The target is the tellurite resistance protein TerB from Xaviernesmea.

Target sequence: MPTSASPQDALVYVMVMVAAADAVMADPELRRIGHIVRSLPVFDDFTDHRLVRAARDCATLLAGPEGLDITLEVVREALPTRLHETAYALGAELAAADGRLRLEEMRLLDMLRERLGLDRLVCAALDRAAIARSRRAPSQTT

Starting nanobody, numbered sequentially along the chain: QVQLVETGGGLVQPGGSLRLSCTASGFLSKYRLATWYRQAPGKQRELVAVILLRKNATNYTDSVRGRFTISRDNTKNMVYLQMNSLKPEDTAVYYCNVSGQPSWGQGTQVTVSS

Folding the sequences together gives this model.
């Protein structure tokens, strides 16, 4: 019954960091995080109340001086190595939600790659997969 | 398996100060992160302060920002929480944790009352 960050909390922190990278986290991003949490086996026993608490704790960590560096270190300490690529993939999915990666999100993903010790080629592939998965069907015009 | 011992709690009047200490059974240089949590009766344990042990980077929950200071002394193998301008709502058992450790110490009671 520890109240310190769990691996699942750390995955939520990654998603919140990316969603808030340009200083604004909109309701569609919060809904997307909620959908991911409810749909992935890594979150099988993770409740909506736990999600809200983890998001609030992450916002608190991010708000202070050095907030990004502190939050990244909390994530690193809480995640087992086998979940490092999972964390990156979820961050990339959030960053690519509107079909492209903005510079602030790219910088944050690079910091995450470095902090988690991930291979550049693996991360490039995960970025590409996230972009590919986020595309909308072509619009139809009359 | 790190043993954690919190000391320095006590009874203090509003506006007073206390300094909490956290002693780990291993060397702090092994760890990257230390945190202080607190738990008031009937409430969930909440984060109070965090420090990156390799650099002097700190953060605090909003209710204590500007009043509490987390620090460490690598030569004494100690993590501290300096608590100033104490308020009744700071009354709680305070716990420290070093990163990667699932165990908790007994905590140290801080009581702020008139």
């Amino acid at each position: 019954m520890p109240t310190s960050a769990s691996p699942q909390d750390a995955l939520v922190y990654v998603m919140v960091m990316v969603a808030a990278a340009d200083a604004v986290m909109a309701d569609p991003e919060l809904r997307r995080i909620g959908h991911i949490v409810r749909s992935l086996p890594v979150f099988d026993d993770f409740t909506d109340h736990r999600l809200v608490r983890a998001a609030r704790d992450c916002a608190t960590l991010l708000a202070g001086p050095e907030g990004l560096d502190i939050t990244l270190e909390v994530v690193r300490e809480a995640l087992p190595t086998r979940l490092h690529e999972t964390a990156y993939a979820l961050g990339a999915e959030l960053a690519a939600a509107d079909g492209r990666l903005r510079l602030e999100e790219m910088r944050l993903l690079d910091m995450l790659r470095e902090r988690l010790g991930l291979d550049r080629l693996v991360c490039a592939a995960l970025d590409r997969a996230a972009i590919a998965r986020s595309r909308r069907a072509p619009s139809q015009t009359t | 398996q790190v043993q954690l011992v919190e000391t320095g709690g006590g009874l203090v009047q509003p506006g007073g100060s206390l300094r909490l200490s956290c002693t780990a059974s291993g060397f702090l240089s092994k760890y990257r992160l230390a945190t202080w949590y607190r738990q008031a009766p009937g409430k969930q344990r909440e984060l109070v302060a965090v420090i990156l042990l390799r650099k002097n980077a700190t953060n605090y929950t909003d209710s204590v920002r500007g009043r509490f200071t987390i620090s460490r002394d690598n030569t004494k193998n100690m993590v501290y929480l300096q608590m100033n301008s104490l308020k009744p709502e700071d009354t709680a058992v305070y716990y420290c944790n070093v990163s990667g450790q699932p165990s908790w110490g007994q905590g140290t009671q801080v009581t702020v009352s008139s």

Every structure and outcome here is a computed prediction, with no binding measurements behind it.

## Two tyrosines

What do Asn59Tyr and Ser99Tyr do to the starting nanobody, our first reference? In CDR2, Asn59 hydrogen-bonds to the backbone of TerB's Thr60 and Leu61, while Ser99 in CDR3 grazes TerB's Glu77.

The mutant ranks worse and has no reliable docked structure. Losing the backbone bonds may be responsible, though either mutation could contribute.

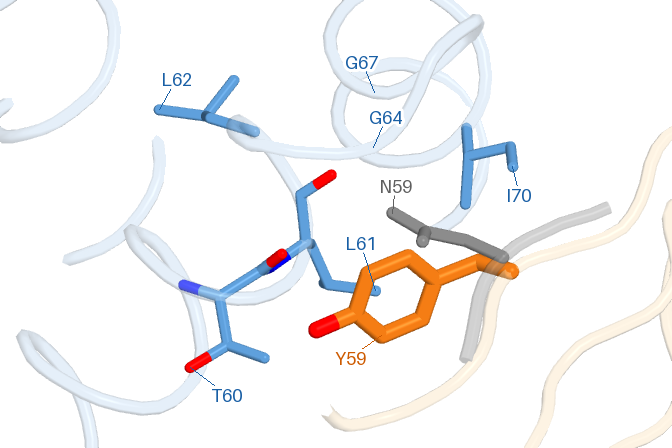
Asn59Tyr near Thr60 and Leu61, with the old side chain gray, the new one orange and TerB residues blue. Throughout, dashed lines are the polar contacts of just the one model drawn; only those that persist from model to model count as bonds in the text.

## A side chain at position 100

How does Gly100Asn fare, at a CDR3 position that only brushes TerB's Glu77?

The mutant is predicted to bind much more tightly and becomes the reference. Asn100 rests against the target's Ala5 and hydrogen-bonds to its backbone, while the backbone of neighboring Gln101 gains a bond to TerB's Ser4. These links probably fasten CDR3 to the target's N-terminal loop.

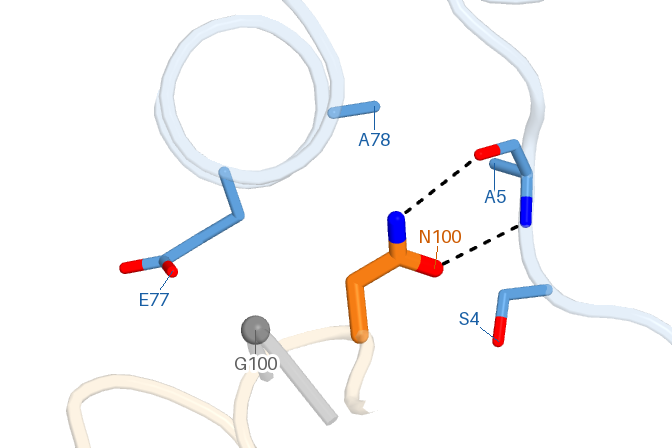
Gly100Asn near TerB's Ser4 and Ala5, with the old binder overlaid on the new pose.

## Hydroxyl to methyl

Thr58 in CDR2 has only glancing contact with TerB's Ile70. Does Thr58Val matter?

Predicted affinity is essentially unchanged, and the reference stays. Valine is just as peripheral, suggesting that the hydroxyl contributes little.

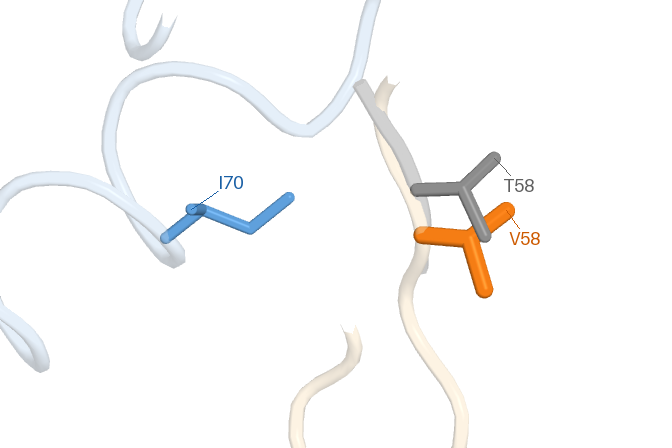
Thr58Val beside TerB's Ile70.

## Moving an arginine in CDR1

What about Arg32Tyr with Leu33Arg? Arg32 forms salt bridges with TerB's Glu73 and Glu77, close to its like-charged Arg76. Leu33 lies against Glu73, Val74 and Glu77 on that same helix.

The pair ranks far worse, and its placement is uncertain. Removing the salt bridges and pushing a charge against Val74 could both be costly.

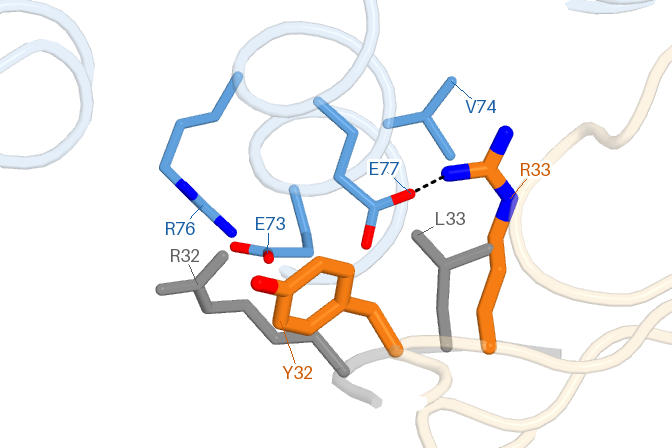
Arg32Tyr and Leu33Arg facing TerB's Glu73, Val74, Arg76 and Glu77.

## Methionine at position 52

Leu52 in CDR2 sits against TerB's helical Asp69, Ile70 and Glu73. What does Leu52Met change?

The mutant ranks about level and is not kept. Methionine touches the same residues, presumably because its flexible, nonpolar chain can fill leucine's space.

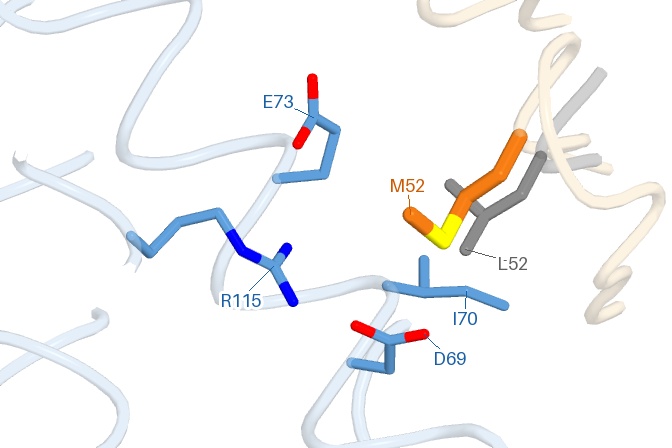
Leu52Met among TerB's Asp69, Ile70 and Glu73.

## Arginine to lysine

How does Arg32Lys affect the nanobody, given that Arg32 pairs with TerB's Glu73 and Glu77?

Predicted affinity holds about steady, so arginine stays. Lysine keeps the Glu73 bridge without the one to Glu77, which suggests that a positive charge near Glu73 does most of the job.

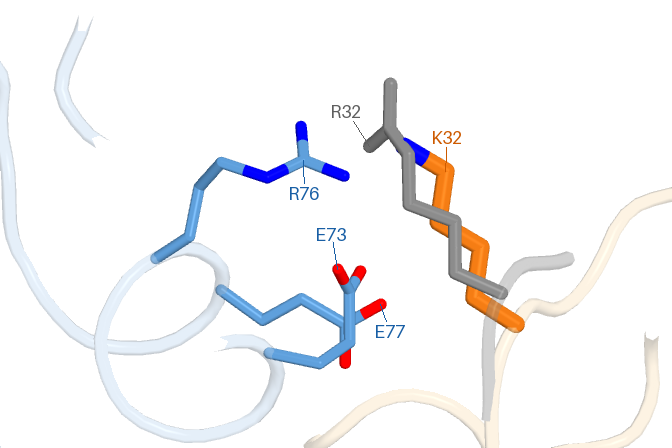
Arg32Lys near TerB's Glu73, Arg76 and Glu77.

## A charge reversal and a proline swap

What follows from Lys55Glu plus Pro102Ile? Lys55 in CDR2 makes a salt bridge with TerB's Asp69, and Pro102 in CDR3 scarcely reaches its Ser4.

This mutant is predicted to bind more weakly. Glu55 finds no stable partner, Ile102 remains marginal, and framework Arg45 loses its bond to the backbone of TerB's Thr3. An acid facing an acidic patch is the likelier cause.

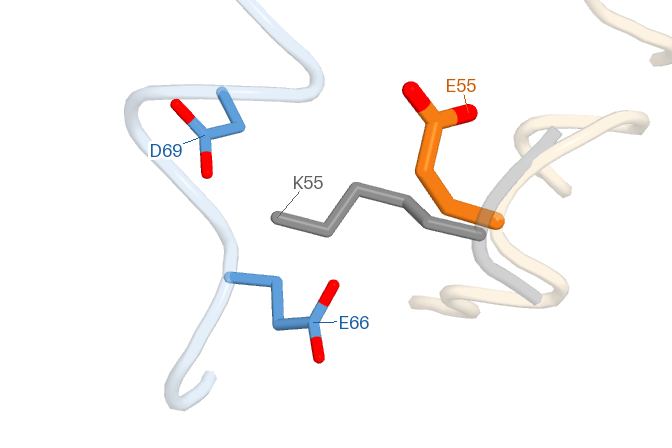
Lys55Glu near TerB's Glu66 and Asp69.

## Tryptophan at position 57

Ala57 in CDR2 nestles against TerB's Glu66 and Ile70. What happens with Ala57Trp?

It ranks worse. Tryptophan touches Glu66 and Asp69 but leaves Ile70, and the nanobody's Lys55 loses its bridge to Asp69. The large ring seems to crowd its neighbor out.

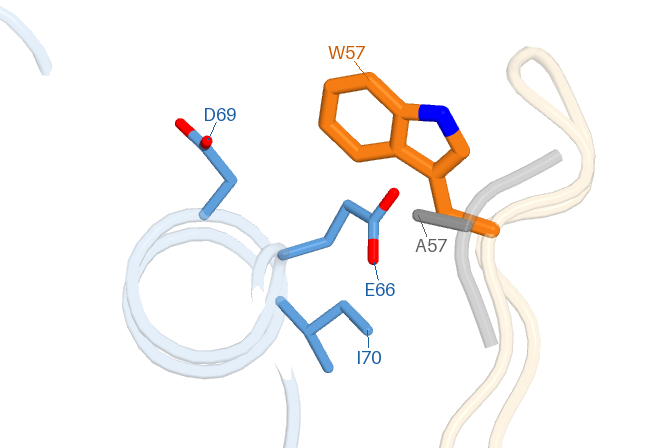
Ala57Trp beside TerB's Glu66, Asp69 and Ile70.

## Leucine at 59, arginine at 99

How do Asn59Leu and Ser99Arg fare together? In the current reference, Asn59 bonds to the backbone of TerB's Leu61 and Ala63, and Ser99 still skims its Glu77.

Predicted affinity is far lower, with no dependable binding geometry. Leucine's side chain cannot hydrogen-bond, a plausible cause, although this pair cannot separate it from the arginine's effect.

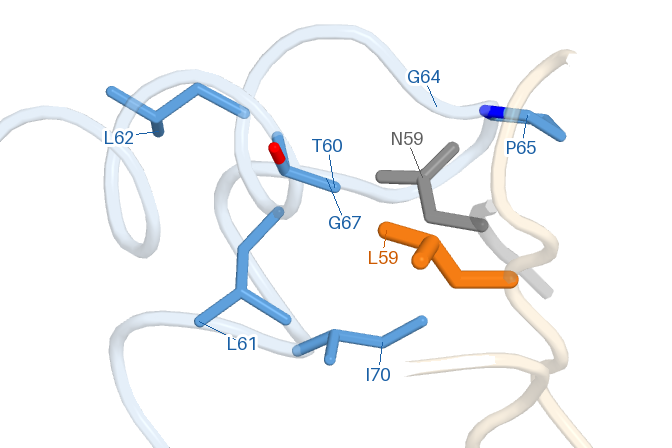
Asn59Leu near TerB's Thr60, Leu61 and Gly64.

## Tyrosine at 52, isoleucine at 100

What if Leu52Tyr is combined with Asn100Ile? Leu52 leans on the target helix around Ile70, and Asn100 holds the backbone of TerB's Ala5.

The mutant ranks far worse and cannot be placed with confidence. Isoleucine cannot supply asparagine's hydrogen bond, and tyrosine may fit the helix poorly.

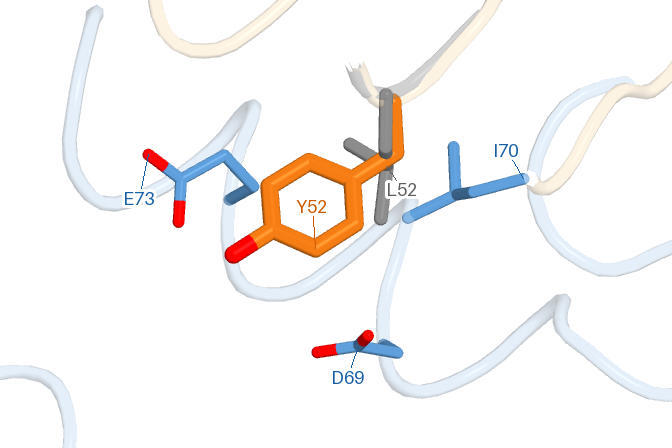
Leu52Tyr overlaid on the earlier design's pose, near TerB's Asp69, Ile70 and Glu73.

## Leucine at 59 alone

What does Asn59Leu do by itself, replacing the amide that bonds to TerB's Leu61 and Ala63?

The mutant is predicted to bind much more weakly, and no convincing complex emerges. Leucine is therefore damaging without Ser99Arg. Since it is close to asparagine in size, the likely problem is a greasy side chain facing polar backbone groups.

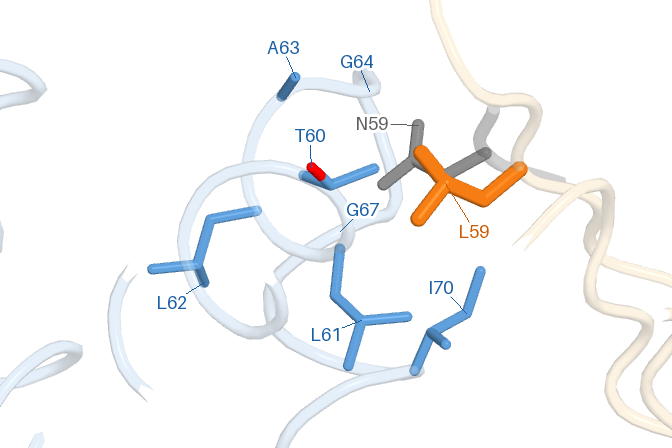
Asn59Leu beside TerB's Leu61 and Ala63.

## Phenylalanine at position 52

How does Leu52Phe suit the spot where leucine meets TerB's Asp69, Ile70 and Glu73?

It ranks far worse, leaving the pose unresolved. With methionine tolerated and the tyrosine mutant also faring badly, this site appears to accept a pliable aliphatic chain more readily than a rigid ring.

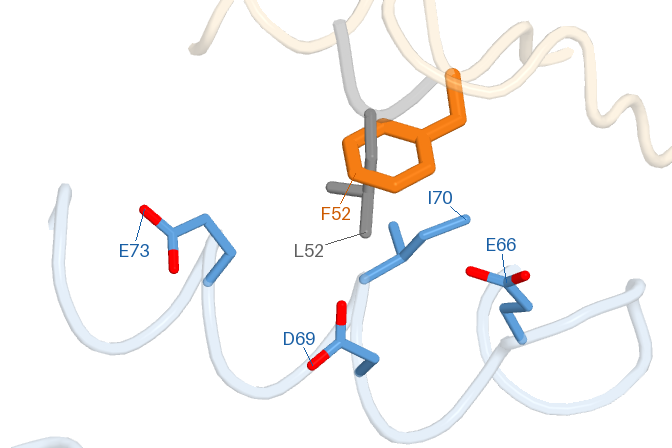
Leu52Phe near TerB's Glu66, Asp69, Ile70 and Glu73.

## Two smaller polar residues

Do Thr58Ser and Gln101Asn make a difference? Thr58 lies at the edge of TerB's Ile70, and Gln101 in CDR3 bonds through its backbone to TerB's Ser4.

The ranking hardly moves, and neither is kept. Ser58 stays peripheral and Asn101 loses steady contact, while framework Arg45 gains packing against the target's Thr3. These small shifts may cancel.

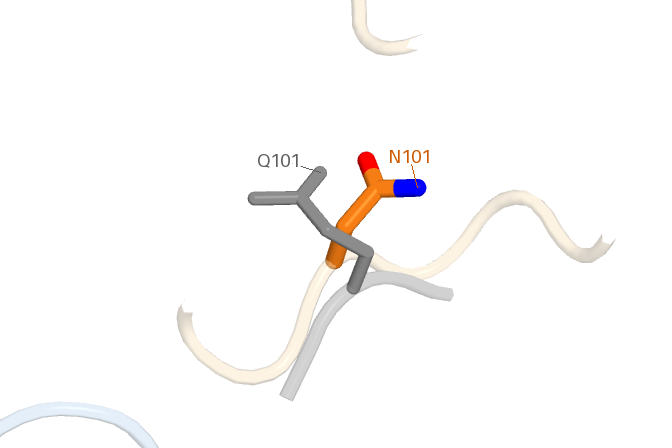
Gln101Asn, with no TerB residue close enough to be drawn.

## Branched residues in CDR3

Asn100 bonds to the backbone of TerB's Ala5, and Gln101's backbone to its Ser4. What comes of Asn100Val with Gln101Thr?

Predicted affinity is lower. Val100 touches the target's Ser4, Ala5 and Glu77 but lacks the Ala5 hydrogen bond. Thr101 keeps the Ser4 bond, and the nanobody's Ser99 gains one to Glu77. The added contacts apparently cannot replace the asparagine's bond.

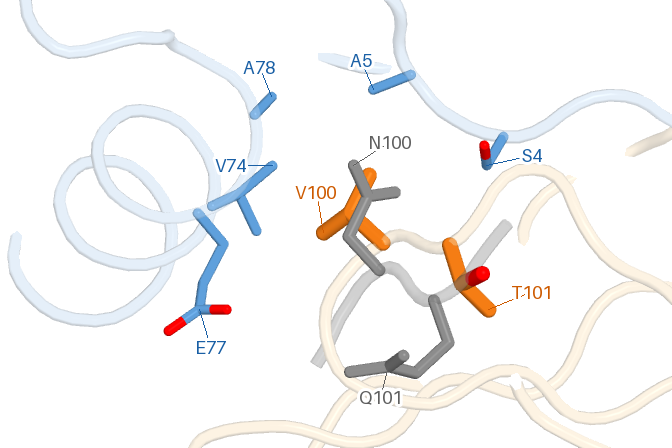
Asn100Val and Gln101Thr near TerB's Ser4, Ala5 and Glu77.

## Amides in CDR3

What do Ser99Asn and Pro102Gln bring, where the old residues only brush TerB's Glu77 and Ser4, respectively?

The mutant ranks better and becomes the reference. Asn99 now settles against Glu77, Gln102 remains marginal, and the nanobody's Leu33 loses contact with TerB's Glu73. Asparagine's longer reach may explain the gain, but neither mutation is isolated here.

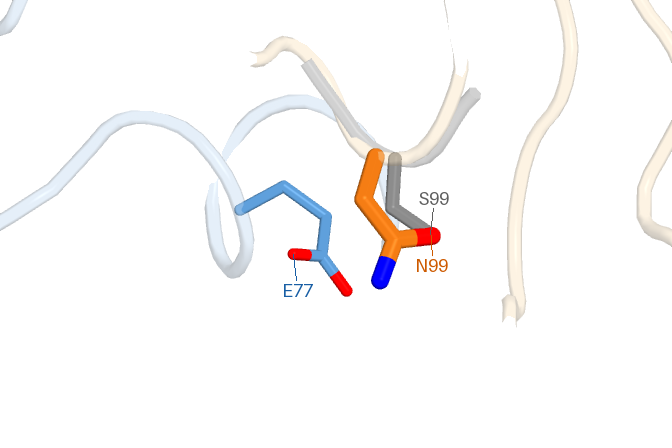
Ser99Asn beside TerB's Glu77.

## Tyrosines at 32 and 100

How does the new reference take Arg32Tyr and Asn100Tyr? Arg32 touches TerB's Glu73 and bridges to its Glu77, while Asn100 bonds to its Ala5.

The pair is predicted to bind much more weakly. The nanobody shifts, with Tyr32 on Glu77 and Tyr100 on Ala5 and Val74. Its Arg45 loses links to the target's Thr3 and Asp57, and its Arg54 and Lys55 approach TerB's Arg76 and Arg115. Lost polar bonds and charge repulsion probably both contribute.

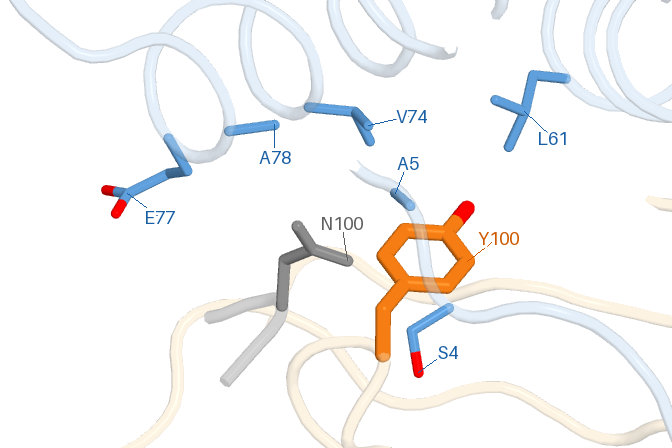
Asn100Tyr among TerB's Ser4, Ala5, Val74 and Glu77.

## Glycine and proline again

What happens when Asn100Gly and Gln102Pro restore two starting residues? Asn100 holds TerB's Ala5 backbone, whereas Gln102 hardly meets its Ser4.

The mutant ranks far worse, with no trustworthy pose. Given the earlier effect of Gly100Asn alone, losing that asparagine is the likeliest reason.

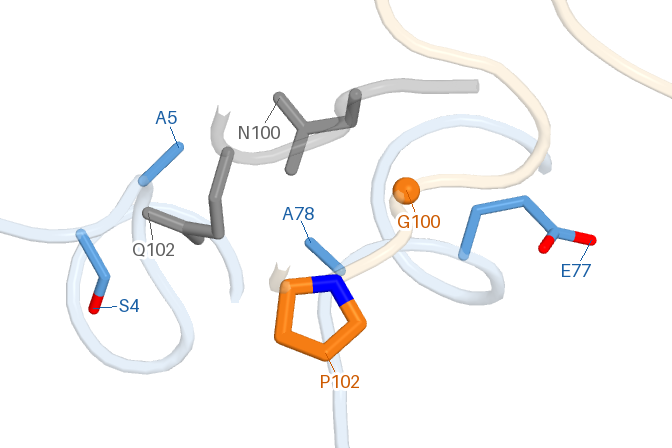
Asn100Gly and Gln102Pro near TerB's Ser4, Ala5 and Glu77.

## Hydroxyls at 59 and 101

What about Asn59Ser with Gln101Thr? Asn59 bonds to the backbone of TerB's Leu61 and Ala63 and touches its Ile70, while Gln101's backbone bonds to TerB's Ser4.

Predicted affinity is higher, and both mutations are kept. Ser59 preserves the backbone bonds and rests on Leu61, Thr101 retains the Ser4 bond, and framework Leu47 gains contact with the target's Asp57. A smaller polar residue at 59 may allow a closer fit, though Thr101 could share the credit.

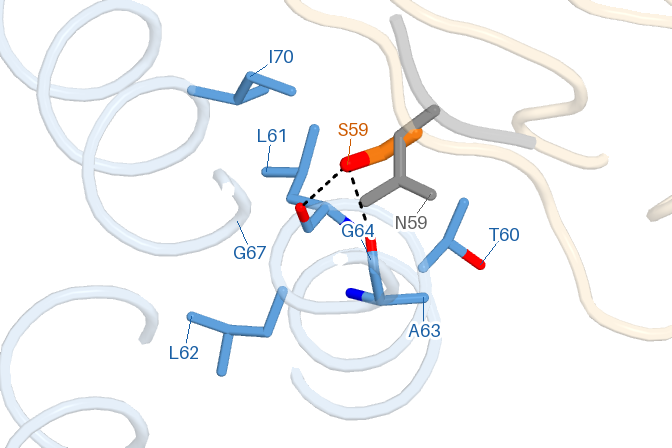
Asn59Ser near TerB's Leu61, Ala63 and Ile70.

## What TerB wants from a binder

The best design carries Asn59Ser, Ser99Asn, Gly100Asn, Gln101Thr and Pro102Gln. It ranks far better than the start and has a confidently modelled interface.

Final sequence: QVQLVETGGGLVQPGGSLRLSCTASGFLSKYRLATWYRQAPGKQRELVAVILLRKNATSYTDSVRGRFTISRDNTKNMVYLQMNSLKPEDTAVYYCNVNNTQSWGQGTQVTVSS

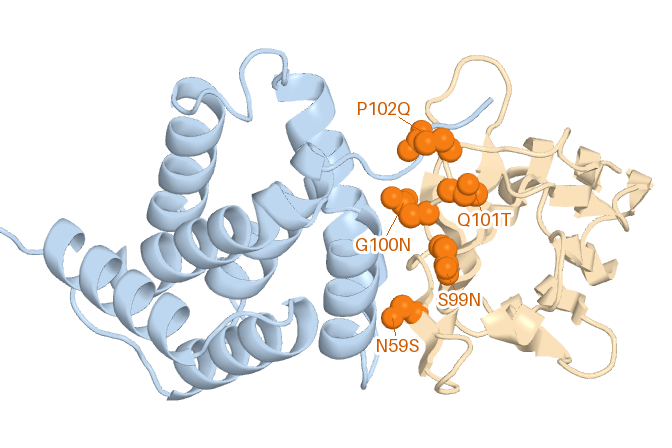
The final complex, with TerB pale blue, the nanobody pale orange and side chains that differ from the start as orange spheres.

The predictions favor compact polar side chains that hydrogen-bond to TerB's backbone: asparagine at nanobody position 100 for Ala5, and serine or asparagine at 59 for Leu61 and Ala63. Asn99, Thr101 and Gln102 are favored too, though only as parts of paired mutations.

Around the target's acidic stretch from Glu66 to Glu77, they favor positive charges at 32 and 55, leucine or methionine at 52, and a small residue at 57. Leu33 covers the target's Val74, while framework Arg45, Leu47 and Trp104 add contacts whose importance is untested.

The clearest things to avoid, by these predictions, are leucine at 59, an aromatic ring at 52 or 57, and glycine at 100. Paired mutations also argue against hydrophobic residues at 100, an acid at 55 and tyrosine at 32.